Interviewer: The antibody Fv covers a patch of helices and loops on a bleomycin resistance protein from Pseudomonadota.

The target sequence is: MNEQRWNALVPEFSVTDFGRSLAFYTNILGFSIQHQRTEPDFAYLDLEGAQIMLEQLSGNSWATGDMTPPLGRGVNFQIEISDLQPILQRLKAVQHPLFSEPEDEWYETEDSLSGQREFLVVDPDGYLLRFCQFLGEKPLES

The starting design is: VH: EVQLVESGGGLVQPGGSLRLSCAASGFTFGDSTMHWVRQAPGKGLEWVASINVKYGTTYYADSVKGRFTISADTSKNTAYLQMNSLRAEDTAVYYCARYDYSRYLDYWGQGTLVTVSS VL: DIQMTQSPSSLSASVGDRVTITCRASQSIEYLLAWYQQKPGKAPKLLIYSADNLESGVPSRFSGSRSGTDFTLTISSLQPEDFATYYCQQGFDLPRTFGQGTKVEIK

Computed backbone of the complex, before any changes:
């Protein structure tokens, strides 16, 4: 038996143009292709353990309603990665706008403050992605 | 298959204005990023401006910022360069080109000459 | 802004010679560099993308390579039709920047 370590939950995005979305996720966002098919057009992607599937929207897709863009209304996807700057640089290079500019936030945990840097970007079909980078922990004032 | 055709060049006095057009065919214009690059007579290539057509985001070289405006009309598959307050140093052949992330400027038009002279 | 320093500015070579043109980026641009060929009176034509990939229809005598921020275009055996000016261009950041160009003349 060939066992693969897939995440227990992996969202699948129906996309209006598979080639465009695959290029965006791999070339700009930096995802790697773990598995790909051409009939139907489909890819299983990984970025530092975050996993997403892309599939070409067709008449045979499992659609629960109208598939008019923007897609993914009512959800967003938080993706923790080690460094946001390479993605931010590549988005700038192709003039792809951000949904929200990078911001740092420090929040209290039991014994410390935890830091997170986050920006938001919408993919070509409207799927909202929240890229975050852990900034580390620092002690509370005492 | 992919074709880019510039037009609108000509002779203009300093301080004048021109609008260049780049008519595109053979690809999905609305998903593209379009660039203008110019070349003064006997000189090298200088990037001028670019637009992501889908999102309308624009960038300009410092030498033209505030004077030139790049735009696109998806209903006509055409990119534009509005050039105001023209100077002698703007004299050049102006090319439009399609940008691809991996191939950069993979298709170029034939160019249109702009001459800024008294 | 990322500056692209191209050398030499011109060269003369004989048919059959090996020709090397270099381009140095002022900072890291990863592999995001293209080479263009421009013949007199014509628009530039893409030769090489992503530092070392030949564009379709480009003869195999052309090749590209990278060492850090130094990039090289090589013509292994110069042909008469290779008389042109060559430009590098970084695709990493805005503003887009080109090298100054290298004019190749056939002796």

How should I read your answers?

Designer: All structures and binding outcomes here are computed, not measured. Numbering runs sequentially along each chain. Mutations are the antibody's, and the residues they touch are the target's.

Interviewer: Heavy-chain Thr57, in CDR-H2, hydrogen-bonds with target Gln95 and rests against Pro97. Is Thr57Ser beneficial, detrimental or neutral?

Designer: Strongly detrimental, by prediction, with no reliable pose. Serine keeps the hydroxyl, so the missing methyl probably matters for packing.

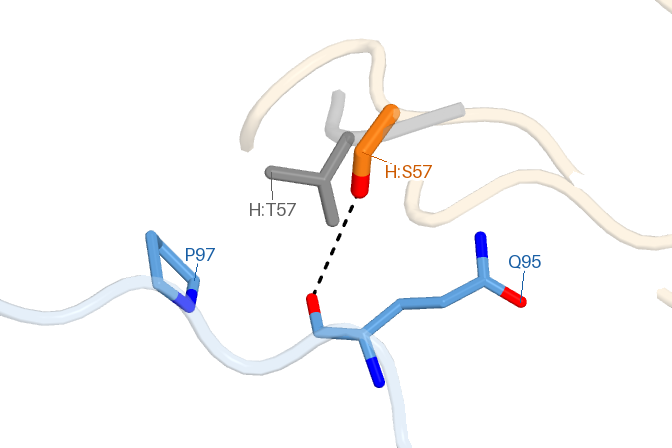
Heavy-chain Thr57Ser beside Gln95 and Pro97, with the old side chain gray, the new orange and target residues blue. In every panel, a dashed line is a polar contact in that particular model; the text follows the consensus of the predictions, so the two can differ.

Interviewer: The next candidate combines heavy-chain Ile51Phe and Tyr55Leu with light-chain Asp93Tyr and Arg96Val. The originals respectively graze Gln95, cover His96 and Pro97, bind Gln89 and Lys92, and hydrogen-bond to Ala93's backbone. Your estimate?

Designer: Binding weakens greatly, by this estimate. No pose is dependable. Losing the Lys92 salt bridge may contribute, but no mutation is isolated.

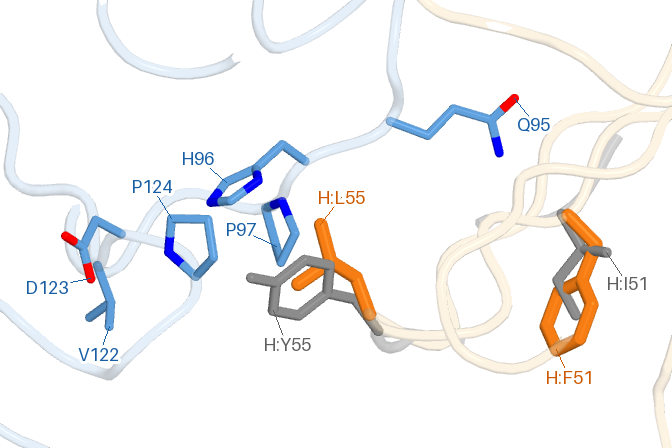
Heavy-chain Tyr55Leu and Ile51Phe, overlaid on the earlier pose, near target Gln95, His96 and Pro97.

Interviewer: Light-chain Leu94, in CDR-L3, lies against Gln95. Where does Leu94Tyr stand?

Designer: Far behind the best design so far in predicted binding, with an uncertain pose. The ring may be too bulky there.

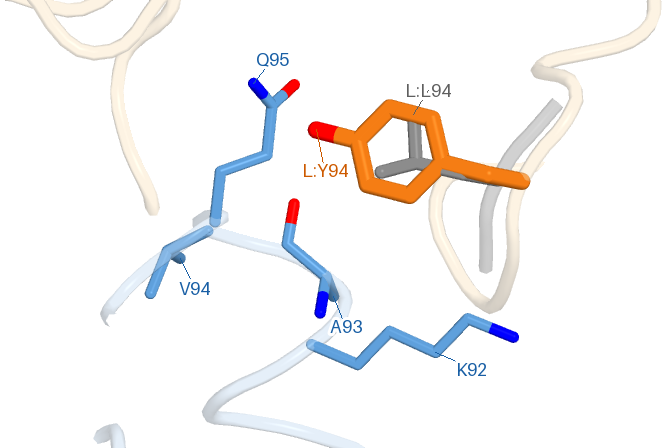
Light-chain Leu94Tyr, overlaid on the earlier pose, near target Lys92 through Gln95.

Interviewer: Heavy-chain Ser50 hydrogen-bonds with Gln95, and Tyr59 touches Lys92 and Gln95. Do Ser50Tyr and Tyr59Ser, plus light-chain Arg96Lys at the Ala93 contact, tighten the hold?

Designer: Seemingly not; the predicted grip loosens sharply and no clear pose emerges. Tyrosine at 50 might crowd Gln95, though any of these could be responsible.

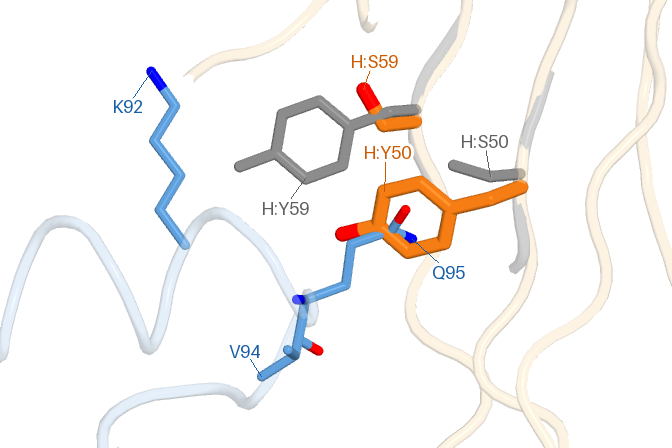
Heavy-chain Ser50Tyr and Tyr59Ser, overlaid on the earlier pose, near target Lys92, Val94 and Gln95.

Interviewer: How would you label heavy-chain Tyr59Ser alone?

Designer: Detrimental in the prediction, though less severely. The pose is again uncertain. Serine probably cannot replace the ring's cover over Lys92 and Gln95.

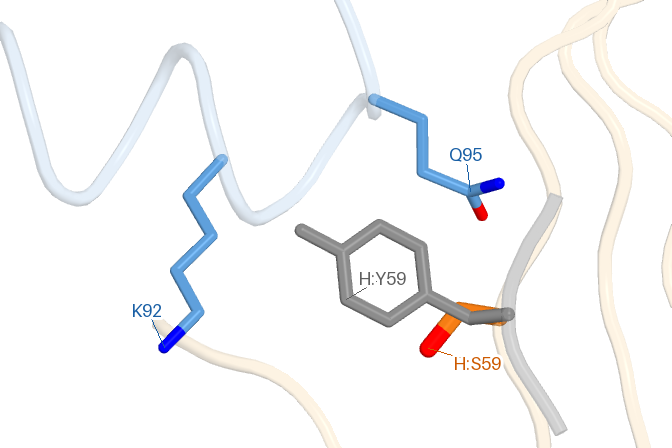
Heavy-chain Tyr59Ser beside target Lys92 and Gln95.

Interviewer: Heavy-chain Asp31, in CDR-H1, forms a salt bridge with Arg20 but sits near Asp17's like charge. What about Asp31Ser with heavy-chain Ser50Tyr and Tyr59Phe and light-chain Arg96Ser?

Designer: Estimated binding weakens considerably, with no trustworthy pose. Any relief of repulsion may be outweighed by losing the bridge and the side-chain bonds to Gln95 and Ala93.

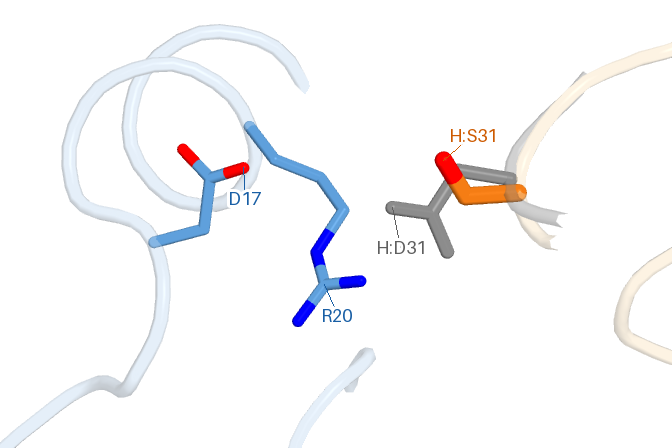
Heavy-chain Asp31Ser, overlaid on the earlier pose, near target Asp17 and Arg20.

Interviewer: Heavy-chain Lys54 touches Pro124 near Arg20, and Tyr101, in CDR-H3, contacts Ile28 and Val94. Where do Lys54Gln and Tyr101Met stand, with heavy-chain Ser50Arg at the Gln95 contact?

Designer: Far behind, as modelled, and without a settled pose. Ser50 again becomes bulky, a possible but unseparated cause.

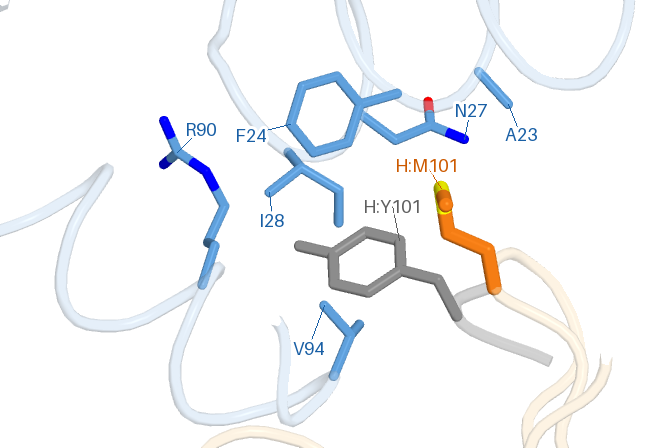
Heavy-chain Tyr101Met, overlaid on the earlier pose, near target Phe24, Ile28 and Val94.

Interviewer: Light-chain Gly91 just brushes Ala93. Does Gly91Ile hold tighter alongside light-chain Leu94Phe and heavy-chain Asp31Leu and Tyr101Asn?

Designer: Seemingly not; the computed grip is much looser and the pose unclear. Asparagine plausibly suits nonpolar Ile28 and Val94 poorly, but the Arg20 bridge goes too, and light-chain 91 and 94 both grow.

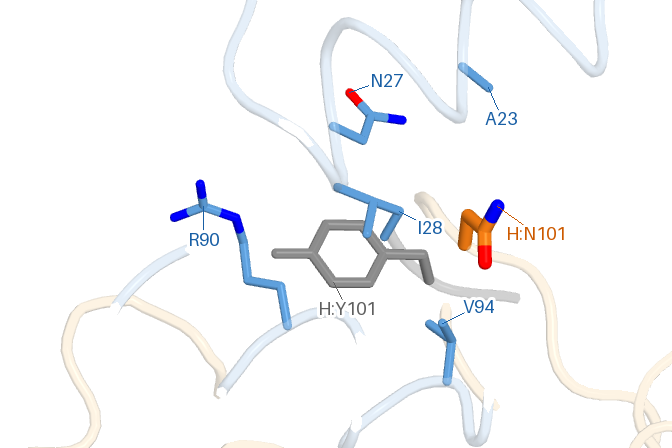
Heavy-chain Tyr101Asn, overlaid on the earlier pose, near target Ala23, Ile28 and Val94.

Interviewer: Heavy-chain Tyr55 lies on His96 and Pro97. Which label fits Tyr55Phe?

Designer: Strongly detrimental, by prediction, leaving no reliable pose. Only a hydroxyl goes, so its reach or polarity may matter, although tyrosine's contacts show no hydrogen bond to explain it.

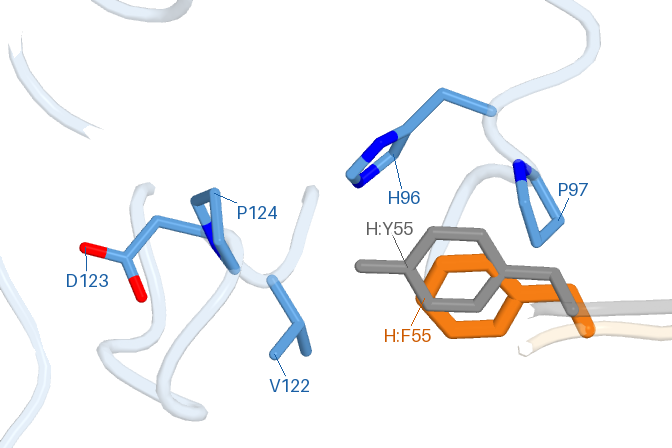
Heavy-chain Tyr55Phe near target His96, Pro97 and Val122.

Interviewer: Heavy-chain Ser32 and Arg103 make no lasting target contact, while light-chain Arg96 bonds to Ala93. Your estimate for Ser32Val, Arg103Phe and Arg96Leu together?

Designer: Binding strengthens, by this estimate, and all three carry forward. Phe103, in CDR-H3, settles against Asn27, Ile28, Arg90, Ala93 and Val94, while Val32 and Leu96 make no steady contact. Covering that largely nonpolar patch is a plausible, though unisolated, explanation.

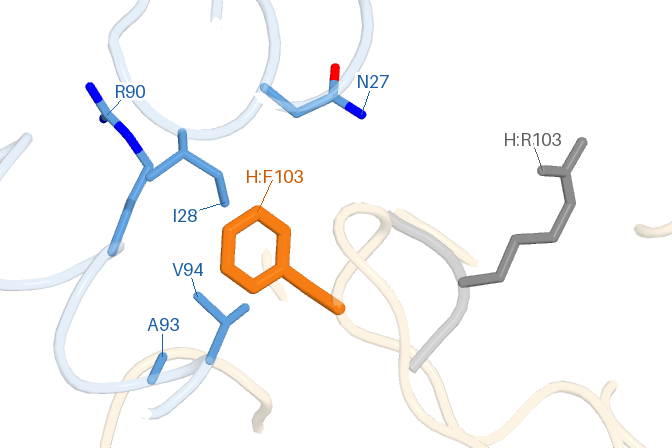
Heavy-chain Arg103Phe, with the old binder overlaid on the new pose, near target Ile28, Arg90 and Val94.

Interviewer: Heavy-chain Lys54 now bonds to Pro124's backbone, Ile51 grazes Gln95, and Tyr99 brushes Ala93 and Val94. Where do Ile51His, Lys54Gly and Tyr99Val stand?

Designer: Far behind the best design so far, by prediction, with no dependable pose. Glycine cannot supply lysine's reach, and the other mutations may disturb loop support.

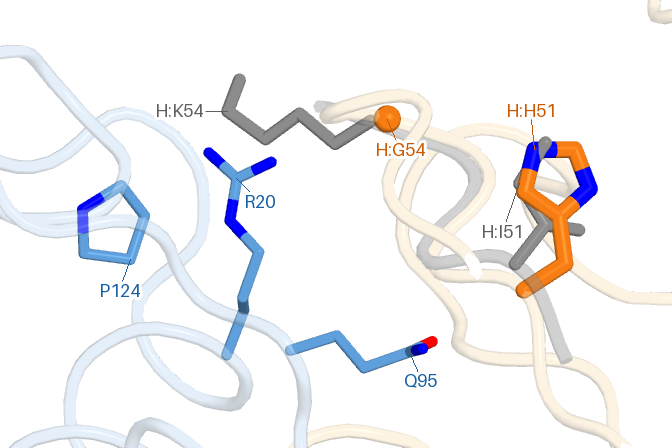
Heavy-chain Lys54Gly and Ile51His near target Arg20, Gln95 and Pro124.

Interviewer: Heavy-chain Tyr101 now touches Ala23, Phe24, Ile28 and Val94, with a backbone hydrogen bond to Asn27. Does Tyr101Phe hold tighter?

Designer: Seemingly not; the predicted grip loosens greatly. The ring picks up Arg20 and Pro124 but loses Val94 and the Asn27 bond, while heavy-chain Asn52 gains a bond to Gln95's backbone. That exchange may be unfavorable in this setting.

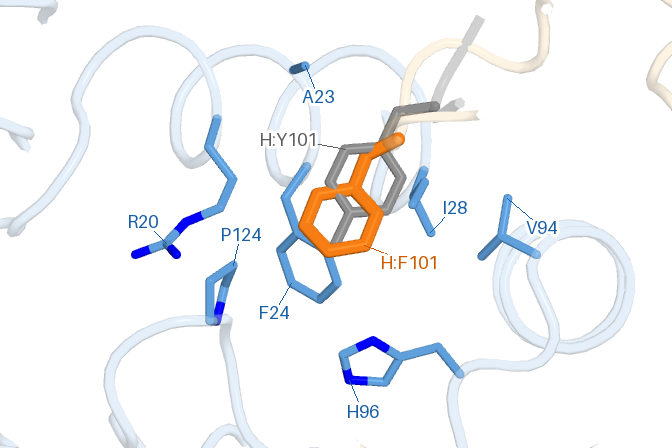
Heavy-chain Tyr101Phe among target Arg20, Phe24, Ile28, Val94 and Pro124.

Interviewer: Heavy-chain Thr57 still engages Gln95 and Pro97. Your label for Thr57Ala?

Designer: Strongly detrimental, as computed, with no clear pose. Together with serine's result, this suggests threonine's whole branched shape matters.

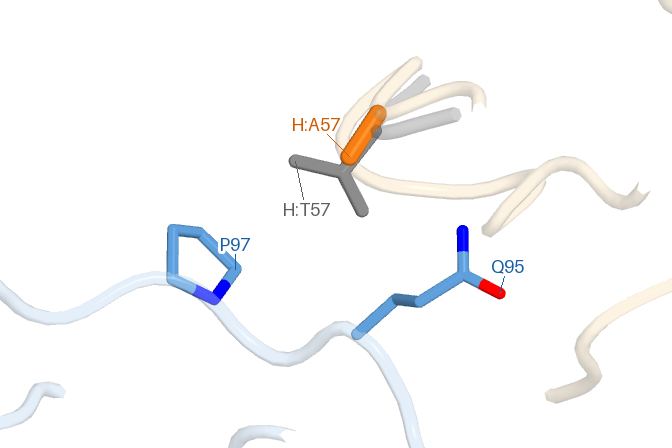
Heavy-chain Thr57Ala beside target Gln95 and Pro97.

Interviewer: Next come heavy-chain Tyr55Trp, over His96 and Pro97, and Tyr101Phe, by Ile28 and Val94. Light-chain Leu32Lys and Leu96Arg replace residues without steady contacts. Your estimate?

Designer: Predicted binding strengthens, and all four are kept. Trp55 retains its neighbors, reaches Val122 and hydrogen-bonds to His96, fitting a preference for a large ring with a polar group. Phe101 touches Arg20 and Ala23 and keeps the backbone bond to Asn27. Lys32, in CDR-L1, rests against Arg90, and Arg96 regains Ala93. Since Tyr101Phe alone fares badly, its companions probably compensate for it or change its setting.

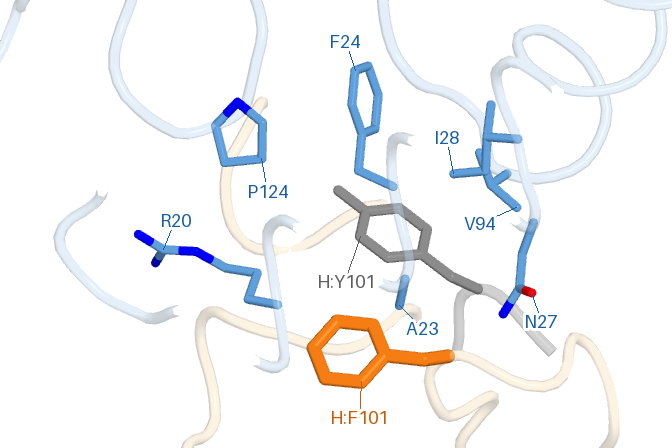
Heavy-chain Tyr101Phe near target Arg20, Ala23 and Asn27.

Interviewer: Where do heavy-chain Asp31Glu, Trp55Asp and Phe103Glu stand with light-chain Leu94His? The current residues respectively meet Arg20; His96, Pro97 and Val122; Asn27, Ile28 and Val94; and Gln95.

Designer: Far behind in the modelling, without a credible pose. Replacing two rings with acids probably sacrifices packing and puts charge against nonpolar surfaces, though blame cannot be divided.

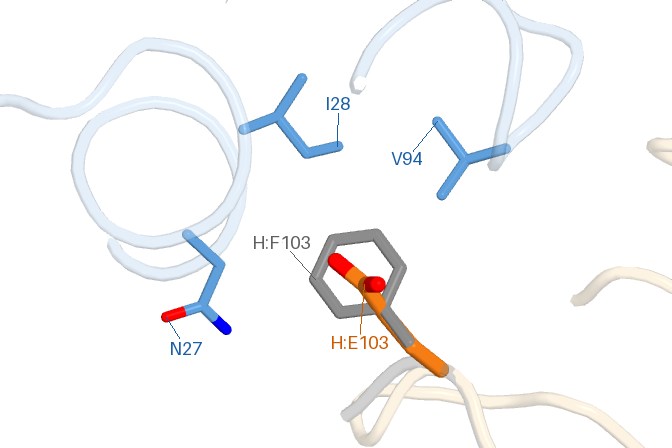
Heavy-chain Phe103Glu, overlaid on the earlier pose, near target Asn27, Ile28 and Val94.

Interviewer: Heavy-chain Val32 has no steady target contact. Does Val32Ser tighten the hold?

Designer: Seemingly yes, by prediction, and it is kept. Serine makes no lasting contact either, but heavy-chain Tyr99 gains a hydrogen bond to Ala93's backbone and Phe101 reaches Pro124. The effect looks indirect, perhaps through loop positioning.

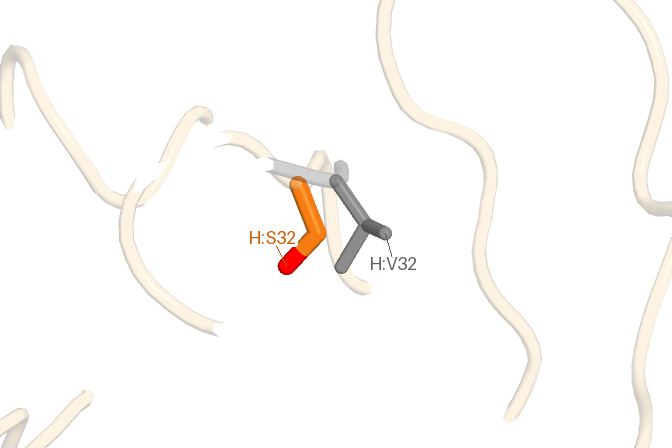
Heavy-chain Val32Ser, with no target residue close enough to draw.

Interviewer: Which design is best overall?

Designer: That last candidate, with a confidently modelled interface and far better predicted binding than the start. Its net mutations are heavy-chain Tyr55Trp, Tyr101Phe and Arg103Phe and light-chain Leu32Lys.

Its sequence is: VH: EVQLVESGGGLVQPGGSLRLSCAASGFTFGDSTMHWVRQAPGKGLEWVASINVKWGTTYYADSVKGRFTISADTSKNTAYLQMNSLRAEDTAVYYCARYDFSFYLDYWGQGTLVTVSS VL: DIQMTQSPSSLSASVGDRVTITCRASQSIEYKLAWYQQKPGKAPKLLIYSADNLESGVPSRFSGSRSGTDFTLTISSLQPEDFATYYCQQGFDLPRTFGQGTKVEIK

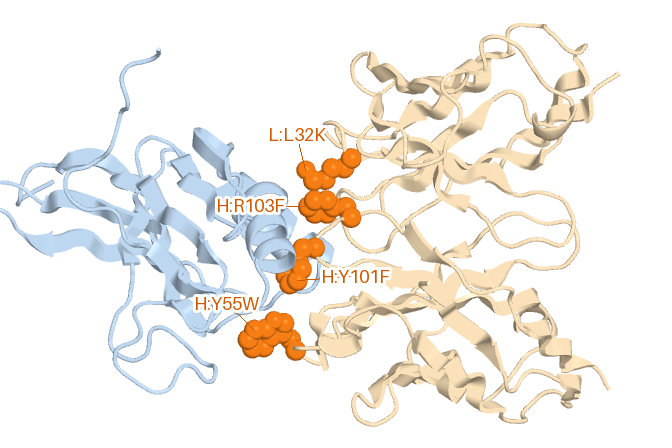
The final complex, target pale blue and binder pale orange, with side chains that differ from the start as orange spheres.

Interviewer: What does this target want from a binder?

Designer: The predictions favor surrounding target Gln95 with heavy-chain Ser50, Asn52 and Thr57 for hydrogen bonds and light-chain Leu94 for packing. They favor heavy-chain aromatics: tryptophan at 55 over His96, Pro97 and Val122, phenylalanine at 103 over Ile28 and Val94, and a ring at 101 by Ala23 and Phe24, where phenylalanine succeeds only alongside other mutations.

The favored design also pairs heavy-chain Asp31 with Arg20 and light-chain Asp93 with Lys92, while heavy-chain Lys54 and Tyr99 and light-chain Arg96 bond to the target's backbone.

Single mutations argue for serine over valine at heavy-chain 32, and against shrinking heavy-chain Thr57 or Tyr59, phenylalanine at heavy-chain 55, or tyrosine at light-chain 94. Less certainly, combined mutations suggest avoiding bulk at heavy-chain 50 and acids in place of the rings.